# Reading a nanobody interface on a RadC-like JAB domain

A tyrosine on a β-strand, lying between an acidic loop and a patch of phenylalanines, marked the site studied here. The target was a RadC-like JAB domain-containing protein from Sphingobacterium, and the binder was a nanobody of 121 residues. All structures and binding outcomes here were computed, not measured.

Target sequence: MSHFVHTFSISSTVLTKKKEVLDYLNLRVPGILFTAIYLDDHLTYLFVKTKGRVSDLILLLLVQKGIVTQLLNSDVSNGNVDIPIIV

Starting nanobody: QVQLVESGGGLVQAGGSLRLSCAASGFTSNNYIMRWYRQAPGKEREWVAAIHWSSGVTYYADSVKGRFTISRDNAKNTVYLQMNSLKPEDTAVYYCNVKDLSNFDRLTDYWGQGTQVTVSA

A model of the two together, with the target as the first chain:
């Protein structure tokens, strides 16, 4: 069974309303397994792991909520294995 | 292993231009954000610009908007920083960095060695 990980850059304004935004997504996007928000320098990333190919839906919902958002990546993540990149 | 090699630094008069290059190898996915940082003597390292590898989305610090352009050449696995209208305050060591976003529970940074840019009045 394949899962998907969607990576977005989002407005840093989300940091002041993280629970509201994550609750909004969890209620409206089927099959969310995991979410994480990570701040790095002047960029805020949103990672969403899901059962289905729902990146367009997530993007639409974030834009509808007034959050400046860009989809960076949407790839299959094998649900049994998240292999780290070896340096 | 991800490896980064910077080049293109040098001495230039104010108002001039330079193009920095960061040759990259060892990518195993396409979910990377590639970045330029700079550090002037006695100052903290500061972020300058970023480009996401697969999407091509770009970002700029306010201090360089309109003067610097980040770009990439997919065939050469190389990221460029075109620096125009250079000012003495742009003098710094410029570092190429990549952050692997593919494993969100373990984000890993890789750094180049740095290249010196000196802008004379």
């Amino acid at each position: 069974m394949s899962h998907f990980v969607h990576t977005f850059s989002i407005s840093s304004t989300v940091l002041t309303k993280k629970k509201e935004v994550l609750d909004y997504l969890n209620l409206r996007v089927p099959g969310i397994l995991f979410t994480a928000i990570y701040l790095d320098d002047h960029l805020t990333y949103l990672f969403v792991k899901t059962k289905g190919r729902v990146s367009d839906l997530i993007l639409l919902l974030l834009v509808q909520k007034g959050i400046v958002t860009q989809l960076l990546n949407s790839d299959v993540s094998n649900g049994n294995v998240d292999i780290p990149i070896i340096v | 292993q991800v490896q980064l090699v910077e080049s293109g630094g040098g001495l230039v008069q104010a108002g001039g231009s330079l193009r920095l290059s960061c040759a990259a190898s060892g990518f195993t996915s396409n979910n990377y954000i590639m970045r330029w940082y700079r550090q002037a003597p006695g100052k903290e390292r500061e972020w300058v610009a970023a480009i996401h590898w697969s999407s091509g989305v770009t970002y700029y610090a306010d201090s360089v908007k309109g003067r610097f352009t980040i770009s990439r050449d997919n065939a050469k696995n190389t990221v460029y920083l075109q620096m125009n209208s250079l000012k003495p305050e742009d003098t710094a060591v410029y570092y190429c960095n990549v952050k692997d976003l593919s494993n969100f529970d373990r984000l890993t940074d890789y750094w180049g060695q740095g290249t010196q840019v000196t802008v004379s009045a």

Numbering ran sequentially along each chain rather than by an antibody scheme. Every mutation was made in the nanobody, and each mutant was built on and compared with the incumbent, the best design up to that point.

## CDR3, CDR1 and the surfaces they faced

The Leu101Gly mutant was predicted to bind far less avidly than the starting design. Leu101, in CDR3, had rested against the target's Tyr45 and Phe47, and with glycine the nanobody could not be placed reliably. Glycine offers no side chain to cover aromatic rings and also loosens a loop, so either effect may have contributed.

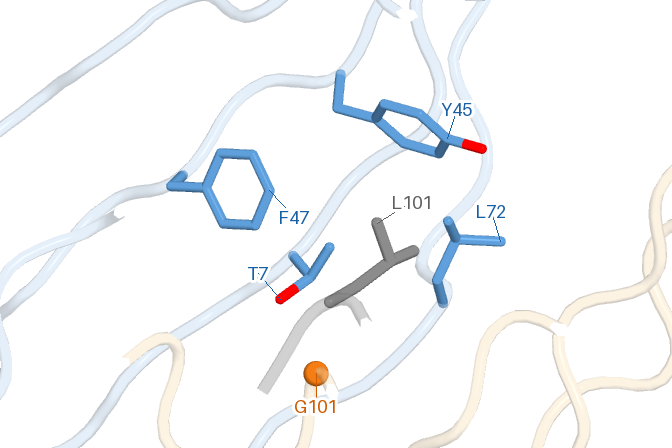
Leu101Gly near target Tyr45 and Phe47, with the old residue in gray, the new in orange and target residues in blue. Each close-up shows one of several predicted models, with close polar atoms joined by dashes; a bond that most other predictions lack is treated as absent in the text.

Introduced into the incumbent, Arg35His + Phe104Leu produced a loss in predicted binding. Arg35, in CDR1, had formed salt bridges with the target's Asp40 and Asp41, whereas the shorter, mostly neutral histidine only grazed Asp40. In CDR3, Leu104 kept target Phe47 but traded Val5 and Phe34 for Tyr38. This pair alone could not apportion the blame.

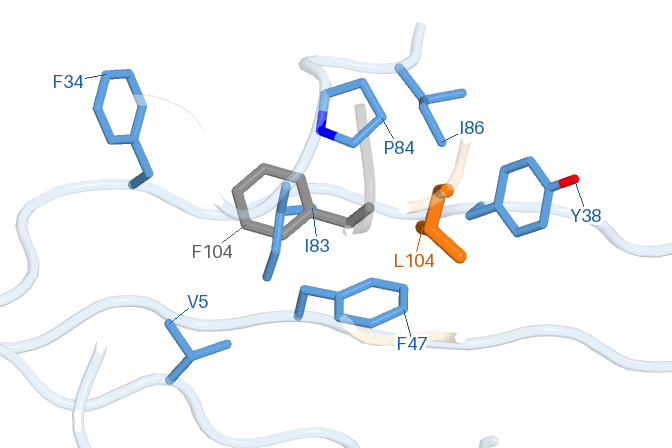
Phe104Leu with target Val5, Phe34, Tyr38 and Phe47.

For Asn30Lys + Asp105Arg, the prediction was a tighter binder, and both mutations were carried forward. In CDR1, Asn30 had brushed the target's Asn73 and Asp75, while Lys30 found no lasting partner. In CDR3, Asp105 had been unengaged, but Arg105 lay against target Asp82 and formed a salt bridge with it. Turning a negative charge positive near an aspartate plausibly helped, although neither mutation was tested alone.

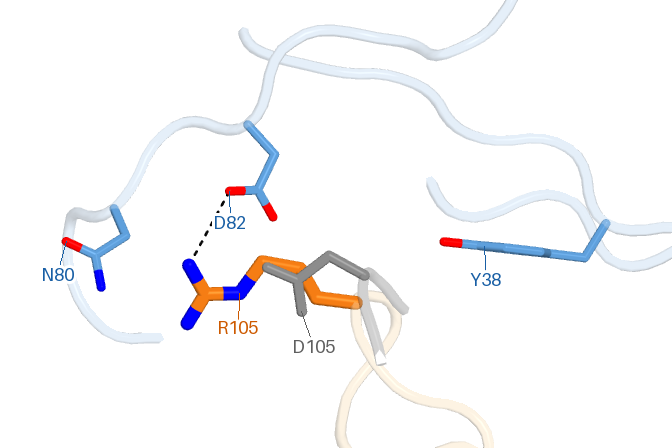
Asp105Arg with target Tyr38, Asn80 and Asp82.

## Nonpolar contacts across the loops

Relative to this new incumbent, Val57Ile made a roughly equivalent binder in the model and was not kept. Both side chains at this CDR2 position lay against the target's Gln70 and Leu72. Elsewhere, binder Tyr59 gained a hydrogen bond to Gln70, while binder Arg105 lost its packing against target Asp82. The extra carbon apparently bought little.

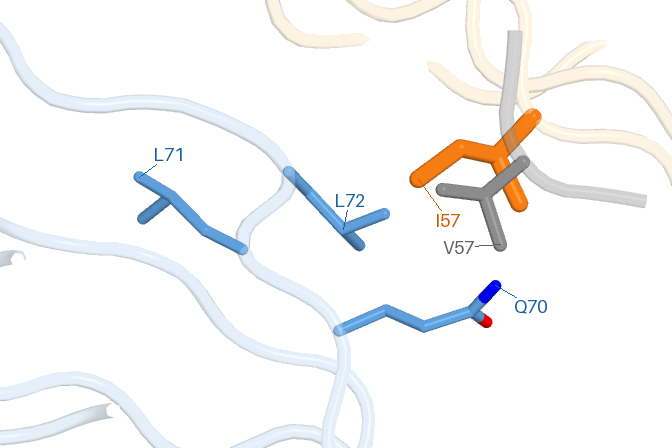
Val57Ile with target Gln70, Leu71 and Leu72.

The Val57Ile + Phe104Leu mutant's computed affinity stayed about level with that of the incumbent, which was retained. Ile57 again met the target's Gln70 and Leu72. Leu104 gave up target Val5 and a backbone hydrogen bond to Tyr38, but held Phe34 and Phe47 and reached Pro84. Since Val57Ile alone had been neutral, position 104 seemed not to require an aromatic ring.

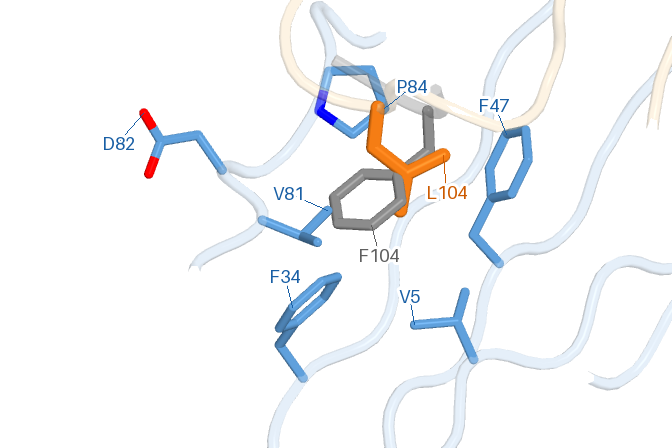
Phe104Leu with target Val5, Phe34, Phe47 and Pro84.

Following Ile33Thr + Leu107Ser, predicted affinity decreased sharply. In the incumbent, Ile33 of CDR1 only skimmed the target's His42, Leu43 and Tyr45, and threonine made a hydrogen bond to Tyr45. Leu107 of CDR3 had covered target Tyr38 and Phe47, which serine abandoned. Binder Phe104 also lost target Phe34, while binder Ser54 gained a hydrogen bond to the backbone of target Leu72. The new polar contacts apparently could not repay the lost nonpolar burial, though each mutation's share remained unknown.

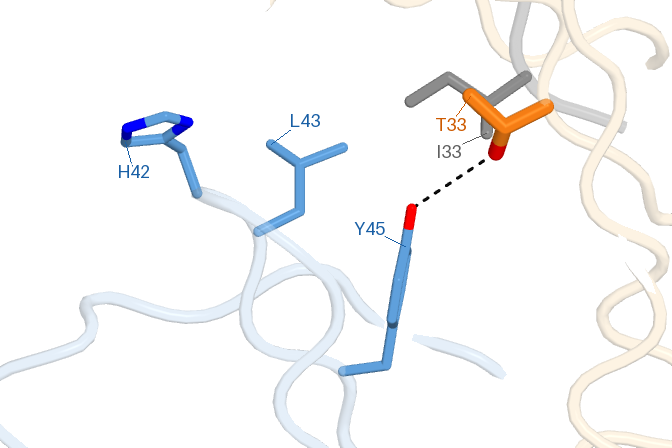
Ile33Thr with target His42, Leu43 and Tyr45.

The Phe104Met mutant was expected to bind about as well as the incumbent and was set aside. Methionine kept the target's Val5 and Phe47, lost Phe34 and the backbone hydrogen bond to Tyr38, and added Val81, Asp82 and Pro84. This patch seemed broad enough to seat a large nonpolar side chain in several ways.

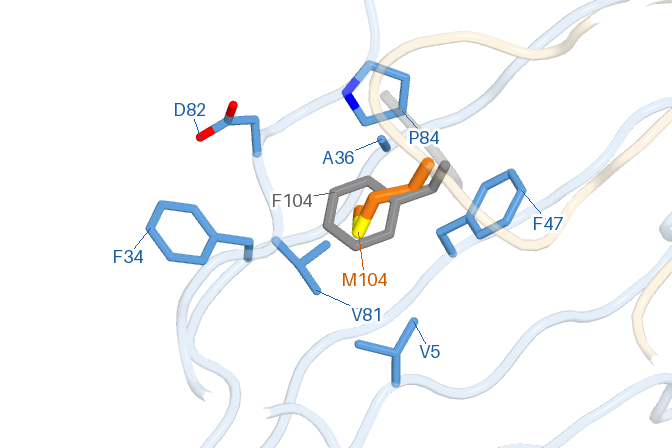
Phe104Met with target Val5, Phe34, Phe47, Val81, Asp82 and Pro84.

Placed in the incumbent, Leu101Met produced a loss in modelled binding. Methionine still touched the target's Tyr45 and Phe47, and binder Ser54 gained a hydrogen bond to the backbone of target Leu72, so the contacts did not explain the result. Perhaps branched leucine fitted the rings better, or cost less to immobilize than a flexible methionine.

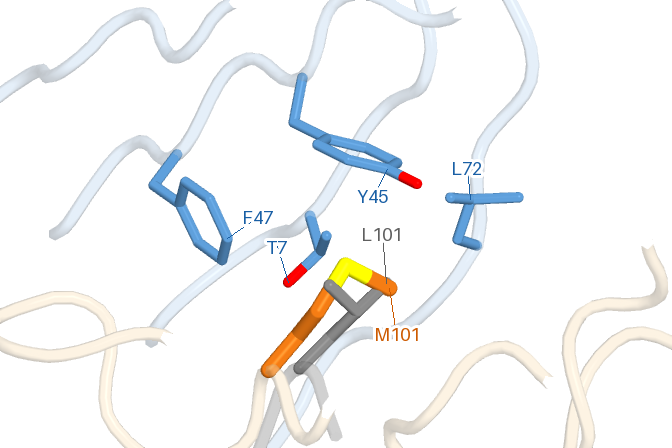
Leu101Met with target Thr7, Tyr45, Phe47 and Leu72.

## The target's Leu72 strand and acidic loop

For His52Leu, the prediction was a much looser binder than the incumbent. His52, in CDR2, had leaned on the target's Leu72, and the mutant gave no trustworthy binding geometry. Leucine against leucine sounds reasonable, but the flat ring or its polar nitrogens may have been needed to fit the target or shape the loop.

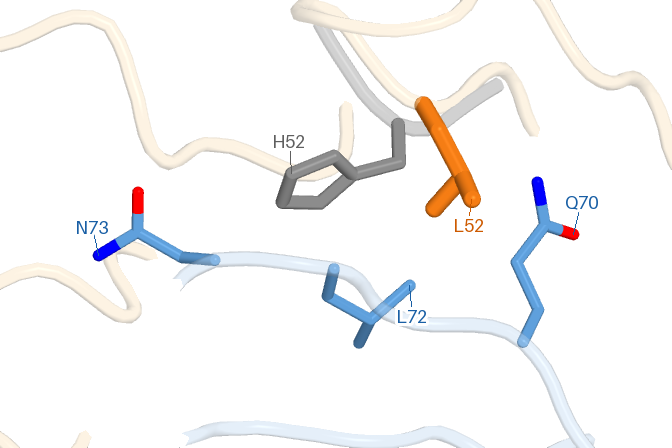
His52Leu with target Gln70, Leu72 and Asn73.

Relative to the incumbent, Arg35Asp made the nanobody a far poorer predicted binder. Arg35 here formed a salt bridge with the target's Asp40 and lay against His42. Aspartate instead put a negative charge beside Asp40, presumably turning attraction into repulsion. Closer packing of binder Ile33 on target Tyr45 did not rescue it.

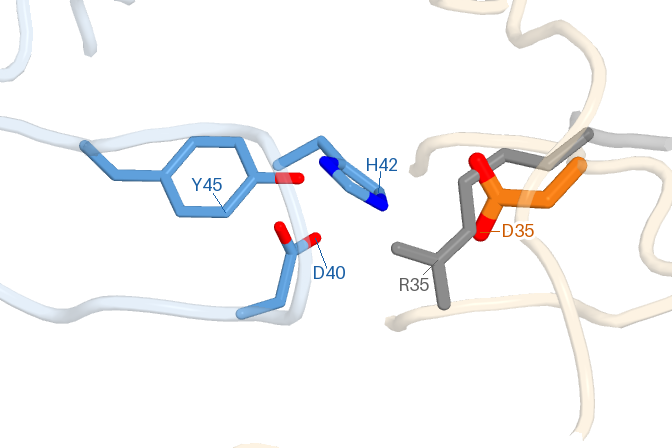
Arg35Asp with target Asp40, His42 and Tyr45.

The Arg35Ser mutant's computed affinity sank below the incumbent's. Serine held neither Asp40 nor His42 of the target, although binder Ile33 again settled on target Tyr45. The loss was milder than with aspartate, consistent with removing an attraction without adding a repulsion.

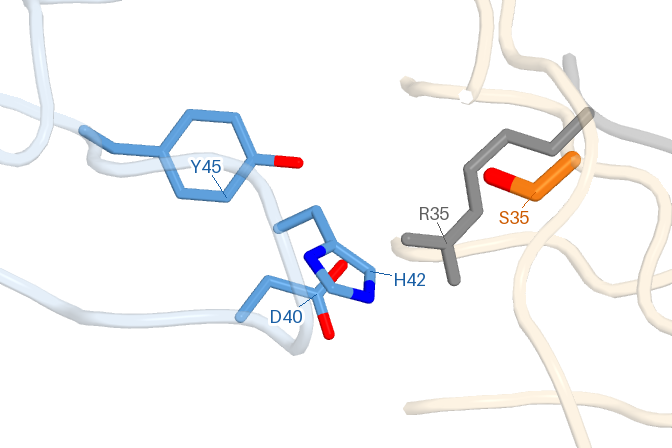
Arg35Ser with target Asp40, His42 and Tyr45.

After Ser55Tyr + Tyr59Asn, both in CDR2, modelled affinity decreased steeply. Ser55 had touched the target's Leu72, while Tyr59 had hydrogen-bonded to target Ser9 and rested on Ser9 and Leu43. Asparagine probably lacked the reach and surface to do the same, but no dependable complex emerged in which to check.

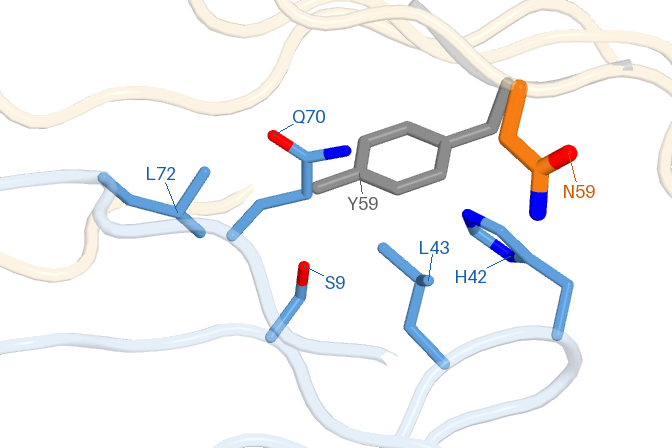
Tyr59Asn, laid onto the earlier design's pose, with target Ser9, His42, Leu43 and Gln70.

The single Ser55Tyr mutant was predicted to bind less avidly than the incumbent. Tyrosine touched the target's Leu71 as well as Leu72, and binder His52 gained a hydrogen bond to the Leu72 backbone, so the contacts left the loss unexplained. The double mutant's deeper fall suggested that Tyr59Asn had done additional harm.

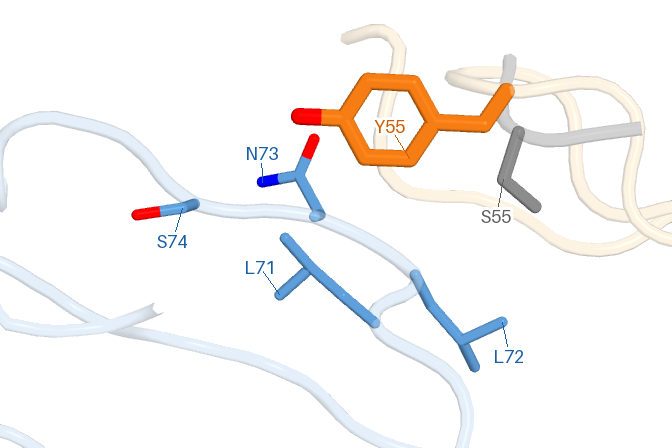
Ser55Tyr with target Leu71, Leu72, Asn73 and Ser74.

Introduced into the incumbent, Arg35Gly produced a large loss in predicted binding. Contact with the target's Asp40 and His42 vanished, and binder Leu107 left target Phe47, even as binder Ile33 gained target Tyr45. Glycine fared worse than serine, perhaps because it also loosened the backbone that supported neighboring contacts.

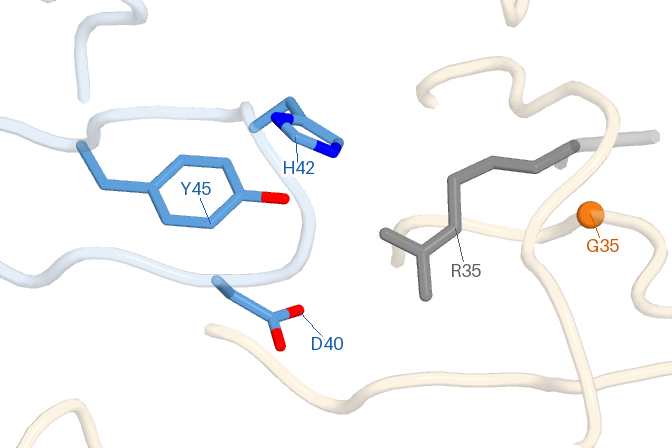
Arg35Gly with target Asp40, His42 and Tyr45.

## Around the target's Tyr45 and Asp40

For Ile33Met, the prediction was a tighter binder, and this mutant became the incumbent. Where isoleucine had only skimmed the surface, methionine packed against the target's Tyr45, although binder Arg105 lost its packing on target Asp82. The longer, unbranched side chain probably reached the ring more easily, and its polarizable sulfur suits aromatic partners.

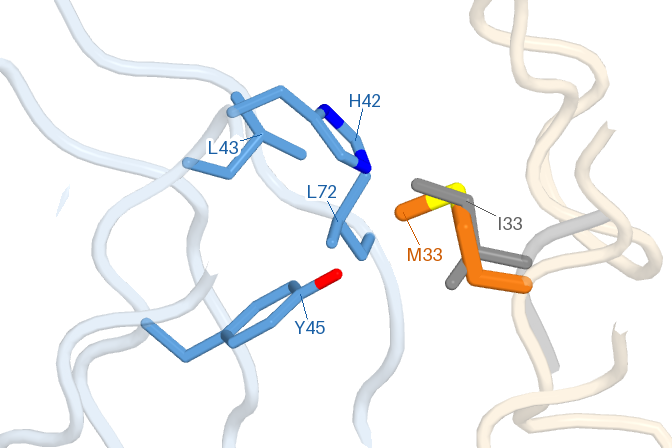
Ile33Met with target His42, Leu43, Tyr45 and Leu72.

Relative to that incumbent, Arg35Lys + Leu101Ile made a poorer binder in the model. Lysine formed salt bridges with the target's Asp40 and Asp41 but left His42, while Ile101 kept target Tyr45 and Phe47. Binder Tyr59 gained packing on target Ser9, as did binder Phe104 and Arg105 on target Val81. However, binder Lys99 slipped off Tyr45 and binder Leu107 off Phe47. Conserving charge and hydrophobicity was apparently not enough, though either mutation could have been responsible.

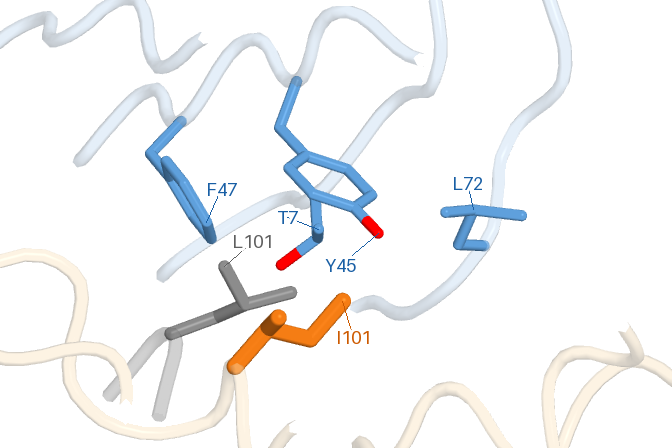
Leu101Ile with target Thr7, Tyr45, Phe47 and Leu72.

With Arg35His + Phe104Leu, now made in the Met33 background, computed affinity sank far below the incumbent's. Histidine offered target Asp40 a hydrogen bond in place of the salt bridge, and Leu104 retained only target Phe34 and Phe47. Binder Lys99 and Leu107 again lost target Tyr45 and Phe47 respectively, although binder Arg105 regained target Asp82. Because Phe104Leu had been tolerated alongside Val57Ile, histidine was the likelier cause.

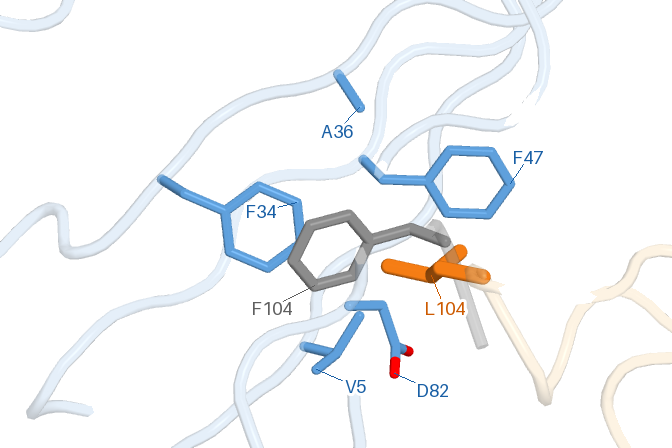
Phe104Leu with target Val5, Phe34, Ala36 and Phe47.

Following Arg35Lys + Phe104Leu, predicted affinity decreased from the incumbent's. Lysine again paired with the target's Asp40 and Asp41 without covering His42, and Leu104 met target Phe34, Phe47 and Val81. The nanobody shifted, bringing its Met33 onto target Leu43 and its Tyr59 onto target Ser9, while its Ser54 lost a hydrogen bond to target Asn73 and its Lys99 left target Tyr45. Both lysine mutants hinted that arginine's flat guanidinium group supplied shape as well as charge, although neither isolated that effect.

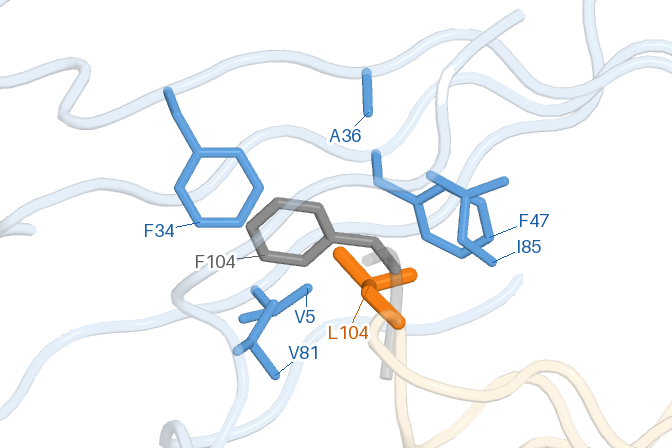
Phe104Leu with target Val5, Phe34, Phe47 and Val81.

## The interface as a whole

The best design carried Asn30Lys + Ile33Met + Asp105Arg. It was predicted to bind far better than the starting nanobody, and its interface was modelled with confidence.

Final nanobody: QVQLVESGGGLVQAGGSLRLSCAASGFTSKNYMMRWYRQAPGKEREWVAAIHWSSGVTYYADSVKGRFTISRDNAKNTVYLQMNSLKPEDTAVYYCNVKDLSNFRRLTDYWGQGTQVTVSA

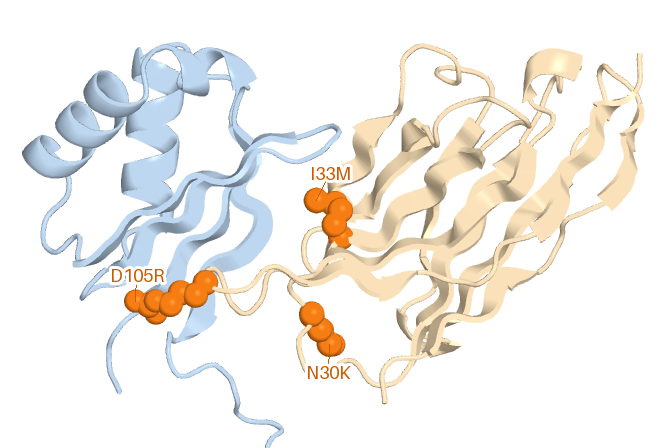
The final complex, with the target in pale blue, the binder in pale orange and the side chains that differ from the start as orange spheres.

The predictions favored nonpolar cover for the target's Tyr45 and Phe47, supplied by binder Met33, Leu101 and Leu107 and by a large hydrophobic residue at 104, where phenylalanine, methionine and probably leucine served. At the acidic loop they favored binder Arg35 over every replacement tried, with the unmutated Tyr37, Trp47 and Lys99 of the binder alongside. In CDR2 they favored His52, a small Ser55, valine or isoleucine at 57, and Tyr59. Binder Lys30 and Arg105 were favored as a pair for less certain reasons, since Arg105 ended near the like-charged target Lys49 without its earlier salt bridge.

The changes to avoid, by these predictions, were an acidic or very small residue at binder position 35, glycine or methionine at 101, leucine at 52, tyrosine at 55 (especially with asparagine at 59), and small polar residues at 33 and 107 together.